The nanobody covered a largely helical surface of Glc operon protein GlcG, from Gammaproteobacteria, along with neighbouring strands and loops. Leucine, isoleucine and alanine side chains made part of this surface hydrophobic, while glutamates, aspartates and arginines gave it a mixture of charges.

Target sequence: MHSRPSLDAQEITALLDAALAEAGRNEWLVSIAVVDDGGHLLAFRRLPGATPSSAQIAIDKARSAALTRRPTRFFADMLSTGQPGAAFLHNVMPMPGGLPLLHEGQCLGGIAASGVRADFDEQIATAGIAALALTEQRHN

Starting nanobody sequence: QLQLVESGGGLVQAGGSMRLSCAASGSIFYDLMGWHRQAPGKQRELVAAIIDEGTPYDDSVKGRFTISRDNTKNTVYLQMNSLKVEDTAVYYCARTLDILRAATYWGQGTQVTVSS

Modelled complex:
Amino acid sequence: MHSRPSLDAQEITALLDAALAEAGRNEWLVSIAVVDDGGHLLAFRRLPGATPSSAQIAIDKARSAALTRRPTRFFADMLSTGQPGAAFLHNVMPMPGGLPLLHEGQCLGGIAASGVRADFDEQIATAGIAALALTEQRHN
Amino acid sequence: QLQLVESGGGLVQAGGSMRLSCAASGSIFYDLMGWHRQAPGKQRELVAAIIDEGTPYDDSVKGRFTISRDNTKNTVYLQMNSLKVEDTAVYYCARTLDILRAATYWGQGTQVTVSS
Repeated sequence: MHSRPSLDAQEITALLDAALAEAGRNEWLVSIAVVDDGGHLLAFRRLPGATPSSAQIAIDKARSAALTRRPTRFFADMLSTGQPGAAFLHNVMPMPGGLPLLHEGQCLGGIAASGVRADFDEQIATAGIAALALTEQRHN
Repeated sequence: QLQLVESGGGLVQAGGSMRLSCAASGSIFYDLMGWHRQAPGKQRELVAAIIDEGTPYDDSVKGRFTISRDNTKNTVYLQMNSLKVEDTAVYYCARTLDILRAATYWGQGTQVTVSS
């Protein structure tokens, strides 16, 4: 038997709520997804007015970040720097906006946004992670 | 030993610019890095955070401050433009290695004073 840390319900809620707050502050209409370390959905919100395509794209970005343990921008940059193989990698979404959730060298999952510019999608994801990190300091 | 060393603070007139630097003793690749500030009598507050390139800012500095990172130098920067008297604070660099039970490492802080 092997045990490892995983996100609990409070942490999942904190991630989603902080990302939603960042989108709301900027009046950005997006989908936000949080996935586990296997890339399976833990939490999701599509804001009213976000394009329907943003739903699956946010999930795919979050899954890509979780399974590769890298920001999805890493693979977008591979394409732009002459490494077209990035487009053919399984379970990779080569579009910025997805970030891995890292803990002591282990990946707990991923978070992503989709629906606005790629930099803004990634900003939303970063805001979620930053808020969780600050919350955990207080409970330590 | 993980160390964070801030530099670049000081006295500046309102409307001026200043760049803070935070040099880390090891690779900051994919770490959550941030700038925080603490004005006299107030709690320390997050100013900006960065993991890769998309970065959230506190509303009071949006459009005026820019966080950036140079992974080859393990350094995070805060470019501060159009400074206001209310930006006067001690600015702290933070590095969070762990989003759960966060082992956040703080620099010693650098004073930024904006005079009218």

Nothing was measured in a laboratory; every structure and effect was a computed prediction. Each variant was compared with the parent sequence, meaning the best design up to that point. Residues are numbered sequentially along each chain rather than by an antibody scheme.

## Variant 1: I99M

I99M, in CDR3, was expected to reduce affinity sharply. The binder's Ile99 had rested against Leu101 on a target strand, but with methionine the nanobody could not be placed reliably. Both side chains are hydrophobic, so the stiffer, branched shape of isoleucine may have mattered. Ile99 was kept.

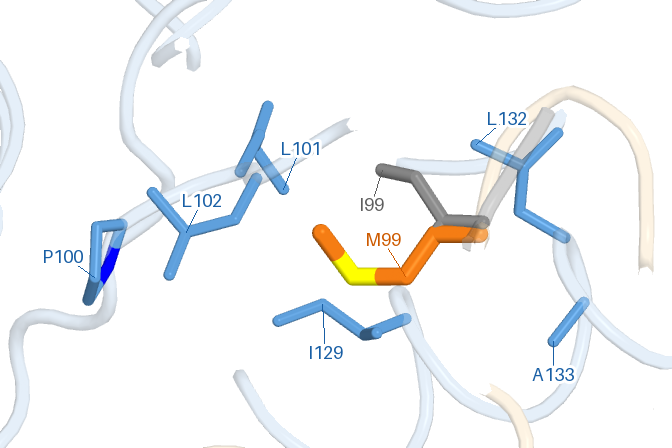
I99M near target Leu101, Leu102 and Leu132, with the old side chain in gray, the new one in orange and target residues in blue. Each close-up shows one of several predicted models, with close polar atoms joined by dashes; some don't hold up in repeat predictions, and the text doesn't count them.

## Variant 2: L32I

With L32I in CDR1, the modelled interface deteriorated greatly. The binder's Leu32 had touched Ala130 on a target helix, and the variant had no dependable binding arrangement. Isoleucine branches closer to the backbone, which may have spoiled the fit despite its equal size. Leucine stayed.

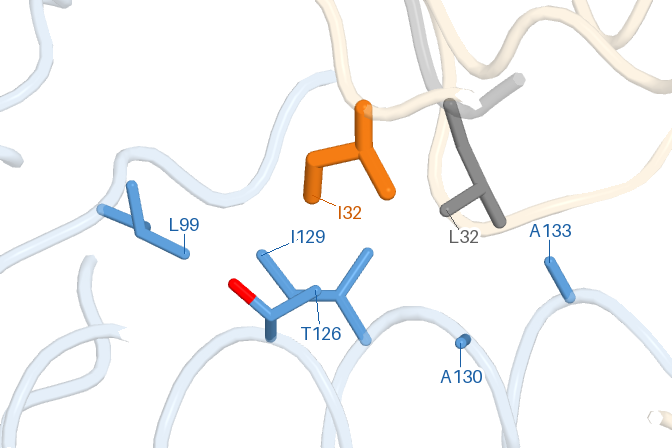
L32I beside target Ile129, Ala130 and Ala133.

## Variant 3: D52Y

The CDR2 substitution D52Y was expected to hurt badly. The binder's Asp52 had lain against target Pro71, near the similarly charged Glu122. Removing that charge might have seemed attractive, yet no convincing complex emerged, perhaps because the ring was too bulky. The parent sequence was unchanged.

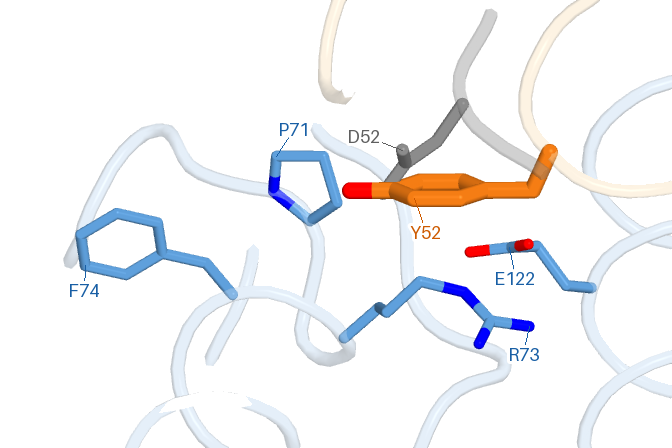
D52Y with target Pro71, Arg73, Phe74 and Glu122.

## Variant 4: E53R

E53R, a charge reversal in CDR2, was expected to enhance affinity. The binder's Glu53 had formed a salt bridge with target Arg73 but also sat near the target's acidic Asp119. Arginine paired with target Asp77 instead, while still leaning on Arg73 and keeping the backbone hydrogen bond to target Glu122.

The new pairing and relief from Asp119 probably outweighed the cost of bringing positive charges together. Judging the charge from Arg73 alone would have been misleading in such an acidic neighbourhood. E53R was carried forward.

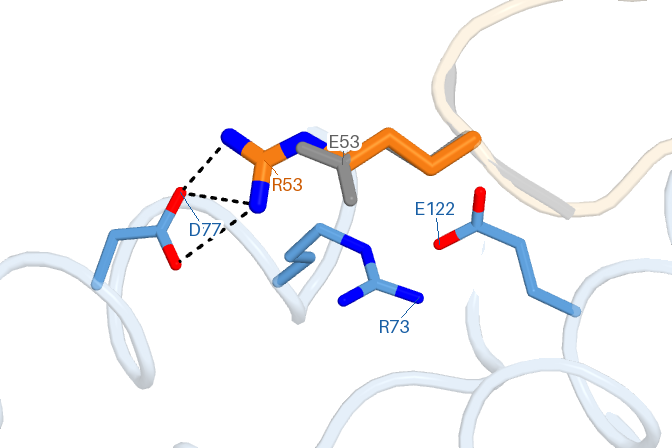
E53R among target Arg73, Asp77 and Glu122.

## Variant 5: T55Y

The modelled interface deteriorated with T55Y in CDR2. The binder's Thr55 had only grazed target Gln123. Tyrosine spread across target Asp119, Glu122, Gln123 and Thr126, hydrogen bonding to Glu122 and the backbone of Asp119, and further contacts appeared elsewhere.

However, binder Arg53 and Gly54 lost their backbone hydrogen bonds to Glu122, and binder Ile51 left target Leu99. The ring seemed to gain its contacts by unseating the rest of the loop. Thr55 was retained.

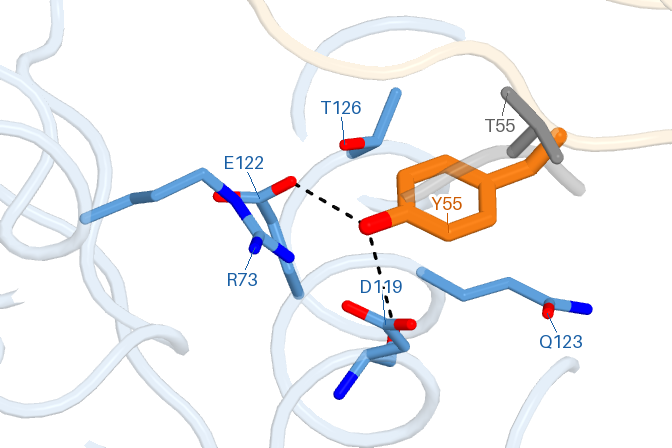
T55Y alongside target Asp119, Glu122, Gln123 and Thr126.

## Variant 6: L100V

L100V, in CDR3, was expected to reduce affinity. The binder's Leu100 had nestled against target Glu11, His103, Leu108 and Glu136, with a backbone hydrogen bond to His103. Valine lost that bond and the Leu108 contact and merely brushed the others, suggesting that it was too short. The substitution was dropped.

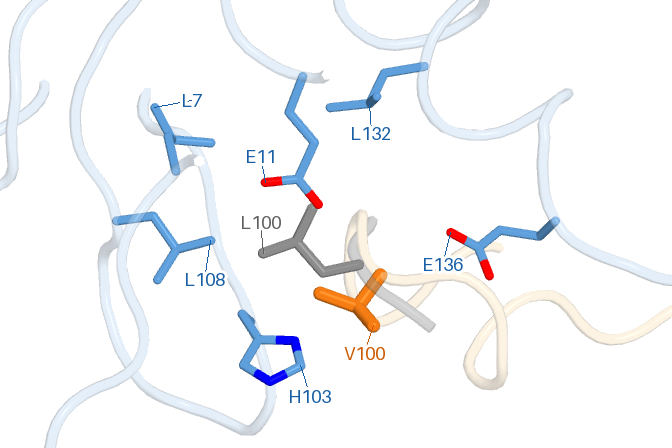
L100V near target Glu11, His103, Leu108 and Glu136.

## Variant 7: D52Y

D52Y, now made beside the binder's Arg53, caused the modelled interface to deteriorate severely. In this parent sequence, Asp52 was near target Glu122 but no longer rested on target Pro71. Tyrosine again left the complex unresolved, so losing the proline contact was unlikely to be the whole explanation earlier. Asp52 remained.

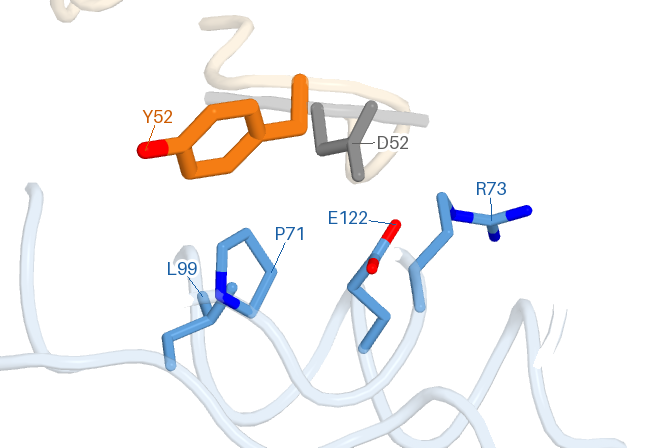
D52Y with target Pro71, Arg73, Leu99 and Glu122.

## Variant 8: L32Y

L32Y was expected to hurt greatly. The binder's Leu32 now touched target Ile129 as well as Ala130, whereas the tyrosine variant had no trustworthy placement. Together with L32I, this suggested that the hydrophobic patch required leucine's particular size and shape. The parent sequence stood.

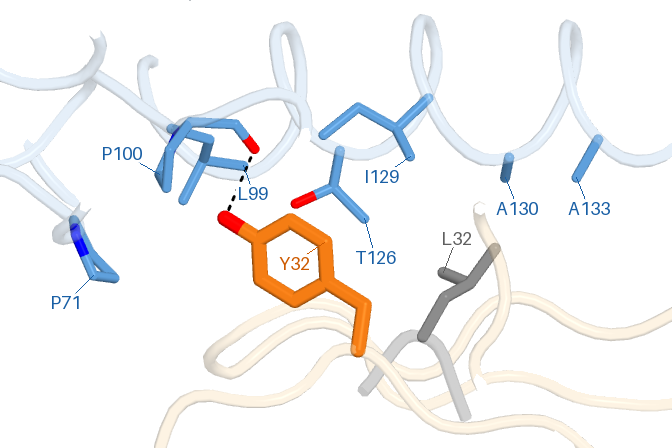
L32Y near target Leu99, Ile129, Ala130 and Ala133.

## Variant 9: L100F

Under L100F, the modelled interface deteriorated. Phenylalanine still reached target Glu11, His103 and Leu108, but lost leucine's contact with target Glu136 and its backbone hydrogen bond to His103. Gains elsewhere, including binder Leu32 and His36 meeting target Leu134, did not compensate. The larger ring may have displaced the backbone, and Leu100 was kept.

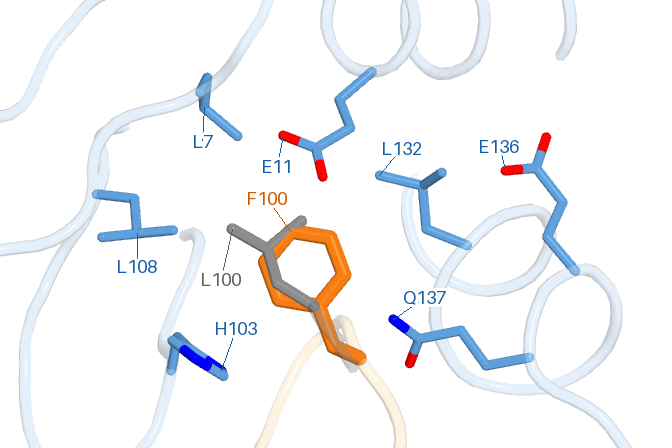
L100F beside target Glu11, His103, Leu108 and Glu136.

## Variant 10: R53G

R53G was expected to reduce affinity drastically. Glycine removed the side chain that had paired with target Asp77 and lain along target Arg73, and the nanobody's position became uncertain. Since both glutamate and arginine had supported a complex, a long side chain probably helped seat CDR2; glycine may also have loosened the loop. Arg53 stayed.

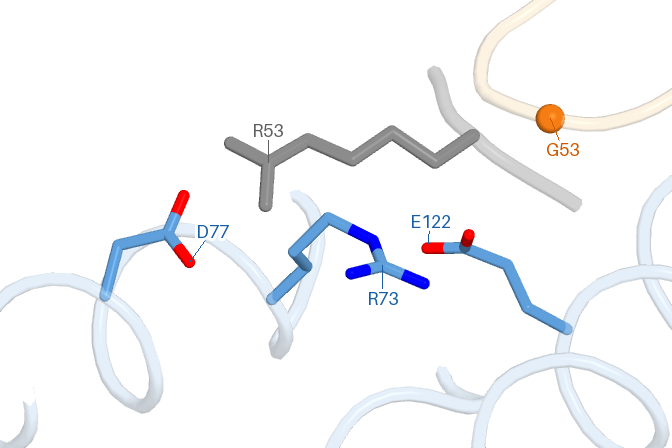
R53G with target Arg73, Asp77 and Glu122.

## Variant 11: A103R

With A103R in CDR3, the modelled interface improved. Neither alanine nor arginine at this binder position made a persistent contact with the target, so the contacts did not explain the gain. A103R joined E53R in the parent sequence.

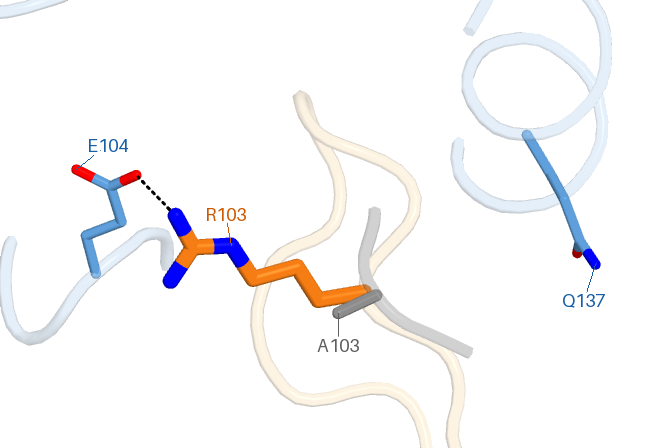
A103R with target Glu104 and Gln137.

## Variant 12: Y30L

Y30L, in CDR1, was expected to enhance affinity substantially. The binder's Tyr30 had rested on Arg70 and Pro71 in a target loop. Leucine kept Pro71 and exchanged Arg70 for target Leu102, a natural partner for an aliphatic side chain.

CDR3 changed too. Binder Ile99 and Arg101 gained backbone-to-backbone hydrogen bonds with target Leu102 and Glu136, respectively, and Arg101 met target Arg138. Meanwhile, binder Leu32 lost target Ile129, and binder Ala102 no longer lay against target Glu136 and Gln137. The smaller residue may have let the nanobody settle so that the backbones could pair. Y30L was carried forward.

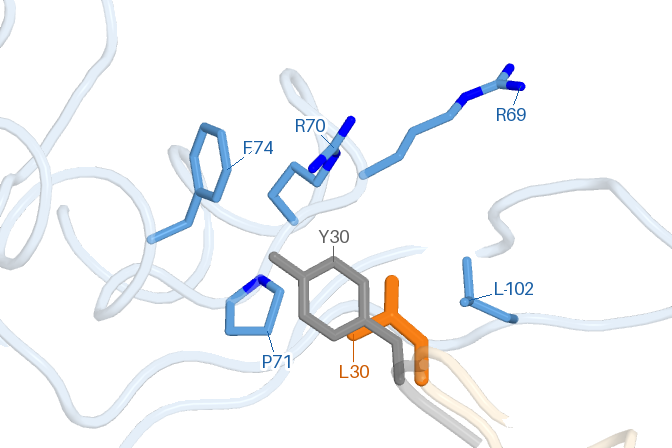
Y30L near target Arg70, Pro71 and Leu102.

## Variant 13: P56H

P56H, in CDR2, made the modelled interface deteriorate markedly. The binder's Pro56 had sat against Gln123, Thr126 and Ala127 on a target helix. Histidine kept only Ala127 of these, although it hydrogen bonded to target Glu22.

Elsewhere, binder Leu32 left target Ala130, binder Asp52 lost the salt bridge it had by then formed with target Arg73, and binder Arg53 lost its backbone bond to target Glu122. The compact, rigid proline probably held CDR2 against the helix, and it was retained.

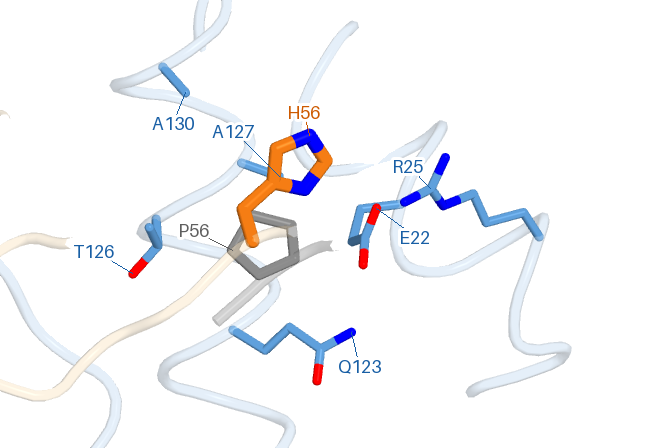
P56H among target Glu22, Gln123, Thr126 and Ala127.

## Variant 14: L100I

L100I was expected to hurt. Isoleucine preserved leucine's contacts with target Glu11, His103 and Leu108, including the backbone hydrogen bond. However, binder Ile99 lost its backbone pairing with target Leu102 and its contact with Leu108, and binder Asp52 lost its salt bridge to target Arg73. New hydrogen bonds farther along CDR3 did not make up the difference. Branching near the backbone may have disturbed the neighbouring residues, as it might have with valine. Leucine remained.

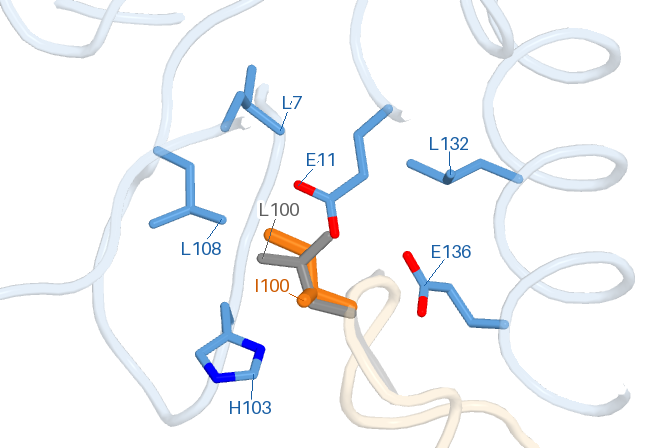
L100I beside target Glu11, His103 and Leu108.

## Variant 15: R103S

With R103S, the modelled interface deteriorated. In this parent sequence, the binder's Arg103 lay against target Arg138 despite their shared charge, as the flat ends and long stems of arginines can allow. Serine only skimmed target Arg138 and Asn140, and binder Ile99 lost target Leu108. Reach may have contributed, although arginine had earlier outperformed alanine without a lasting contact. Arg103 was kept.

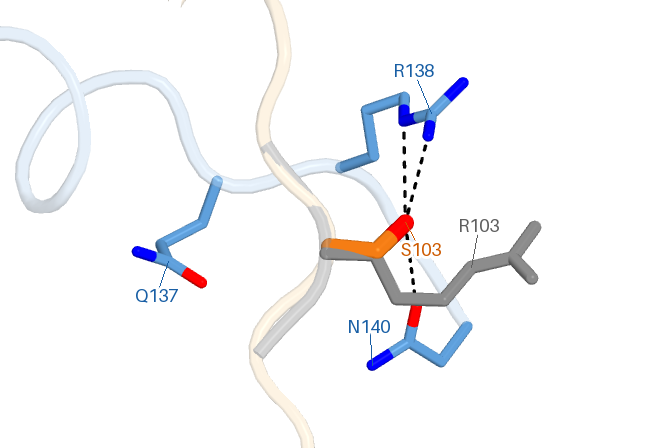
R103S near target Gln137, Arg138 and Asn140.

## Variant 16: A49Y

A49Y, in CDR2, was expected to reduce affinity steeply. The binder's Ala49 had scarcely reached target Thr126 and Ala130, and tyrosine made fuller contact with them. Yet binder Arg53 lost its salt bridge to target Asp77, and binder Gly54 lost its backbone hydrogen bonds to target Glu122 and Thr126. As with T55Y, added bulk apparently pushed CDR2 away from its polar partners. Alanine stayed.

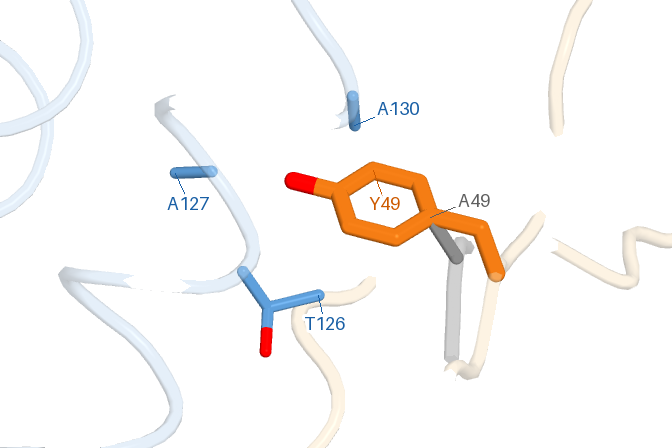
A49Y alongside target Thr126, Ala127 and Ala130.

## What this target wants from a binder

The best design was variant 12, which combined Y30L, E53R and A103R. Its modelled interface was greatly improved over the start and was predicted with confidence.

Final nanobody sequence: QLQLVESGGGLVQAGGSMRLSCAASGSIFLDLMGWHRQAPGKQRELVAAIIDRGTPYDDSVKGRFTISRDNTKNTVYLQMNSLKVEDTAVYYCARTLDILRARTYWGQGTQVTVSS

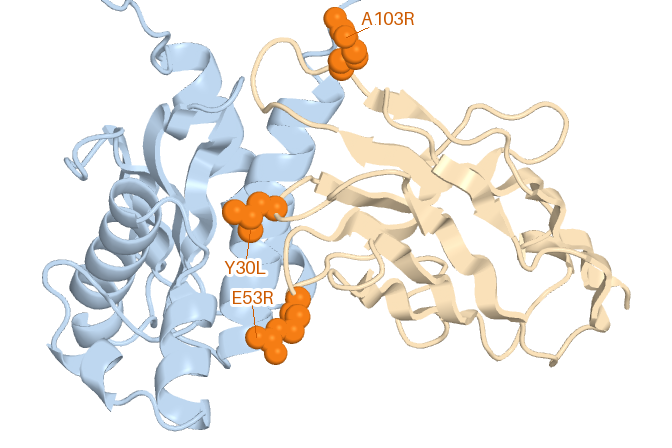
The whole final complex, with the target in pale blue, the binder in pale orange and the side chains changed by Y30L, E53R and A103R as orange spheres.

On the target's hydrophobic surface, the predictions favored aliphatic side chains of specific shape. Binder Leu30 met target Pro71 and Leu102, and binder Leu32 met target Ala130. In CDR3, Ile99 lay against target Leu101, Leu108 and Leu132, and the binder's Leu100 against target Glu11, His103 and Leu108. That loop also paired its backbone with the target's, and arginine was preferred to alanine or serine at binder position 103, for reasons only partly evident.

In CDR2, the predictions favored Asp52 and Arg53, paired respectively with target Arg73 and Asp77. They also favored the binder's compact Ala49, Thr55 and Pro56, which appeared to let the loop's backbone hydrogen bond to target Glu122 and Thr126.

The changes to avoid, on these predictions, were tyrosine at binder positions 32, 49, 52 and 55, histidine at 56, glycine at 53, and altered length or branching at 32, 99 and 100. A larger side chain's extra contacts did not pay when they came at the cost of existing backbone hydrogen bonds and salt bridges.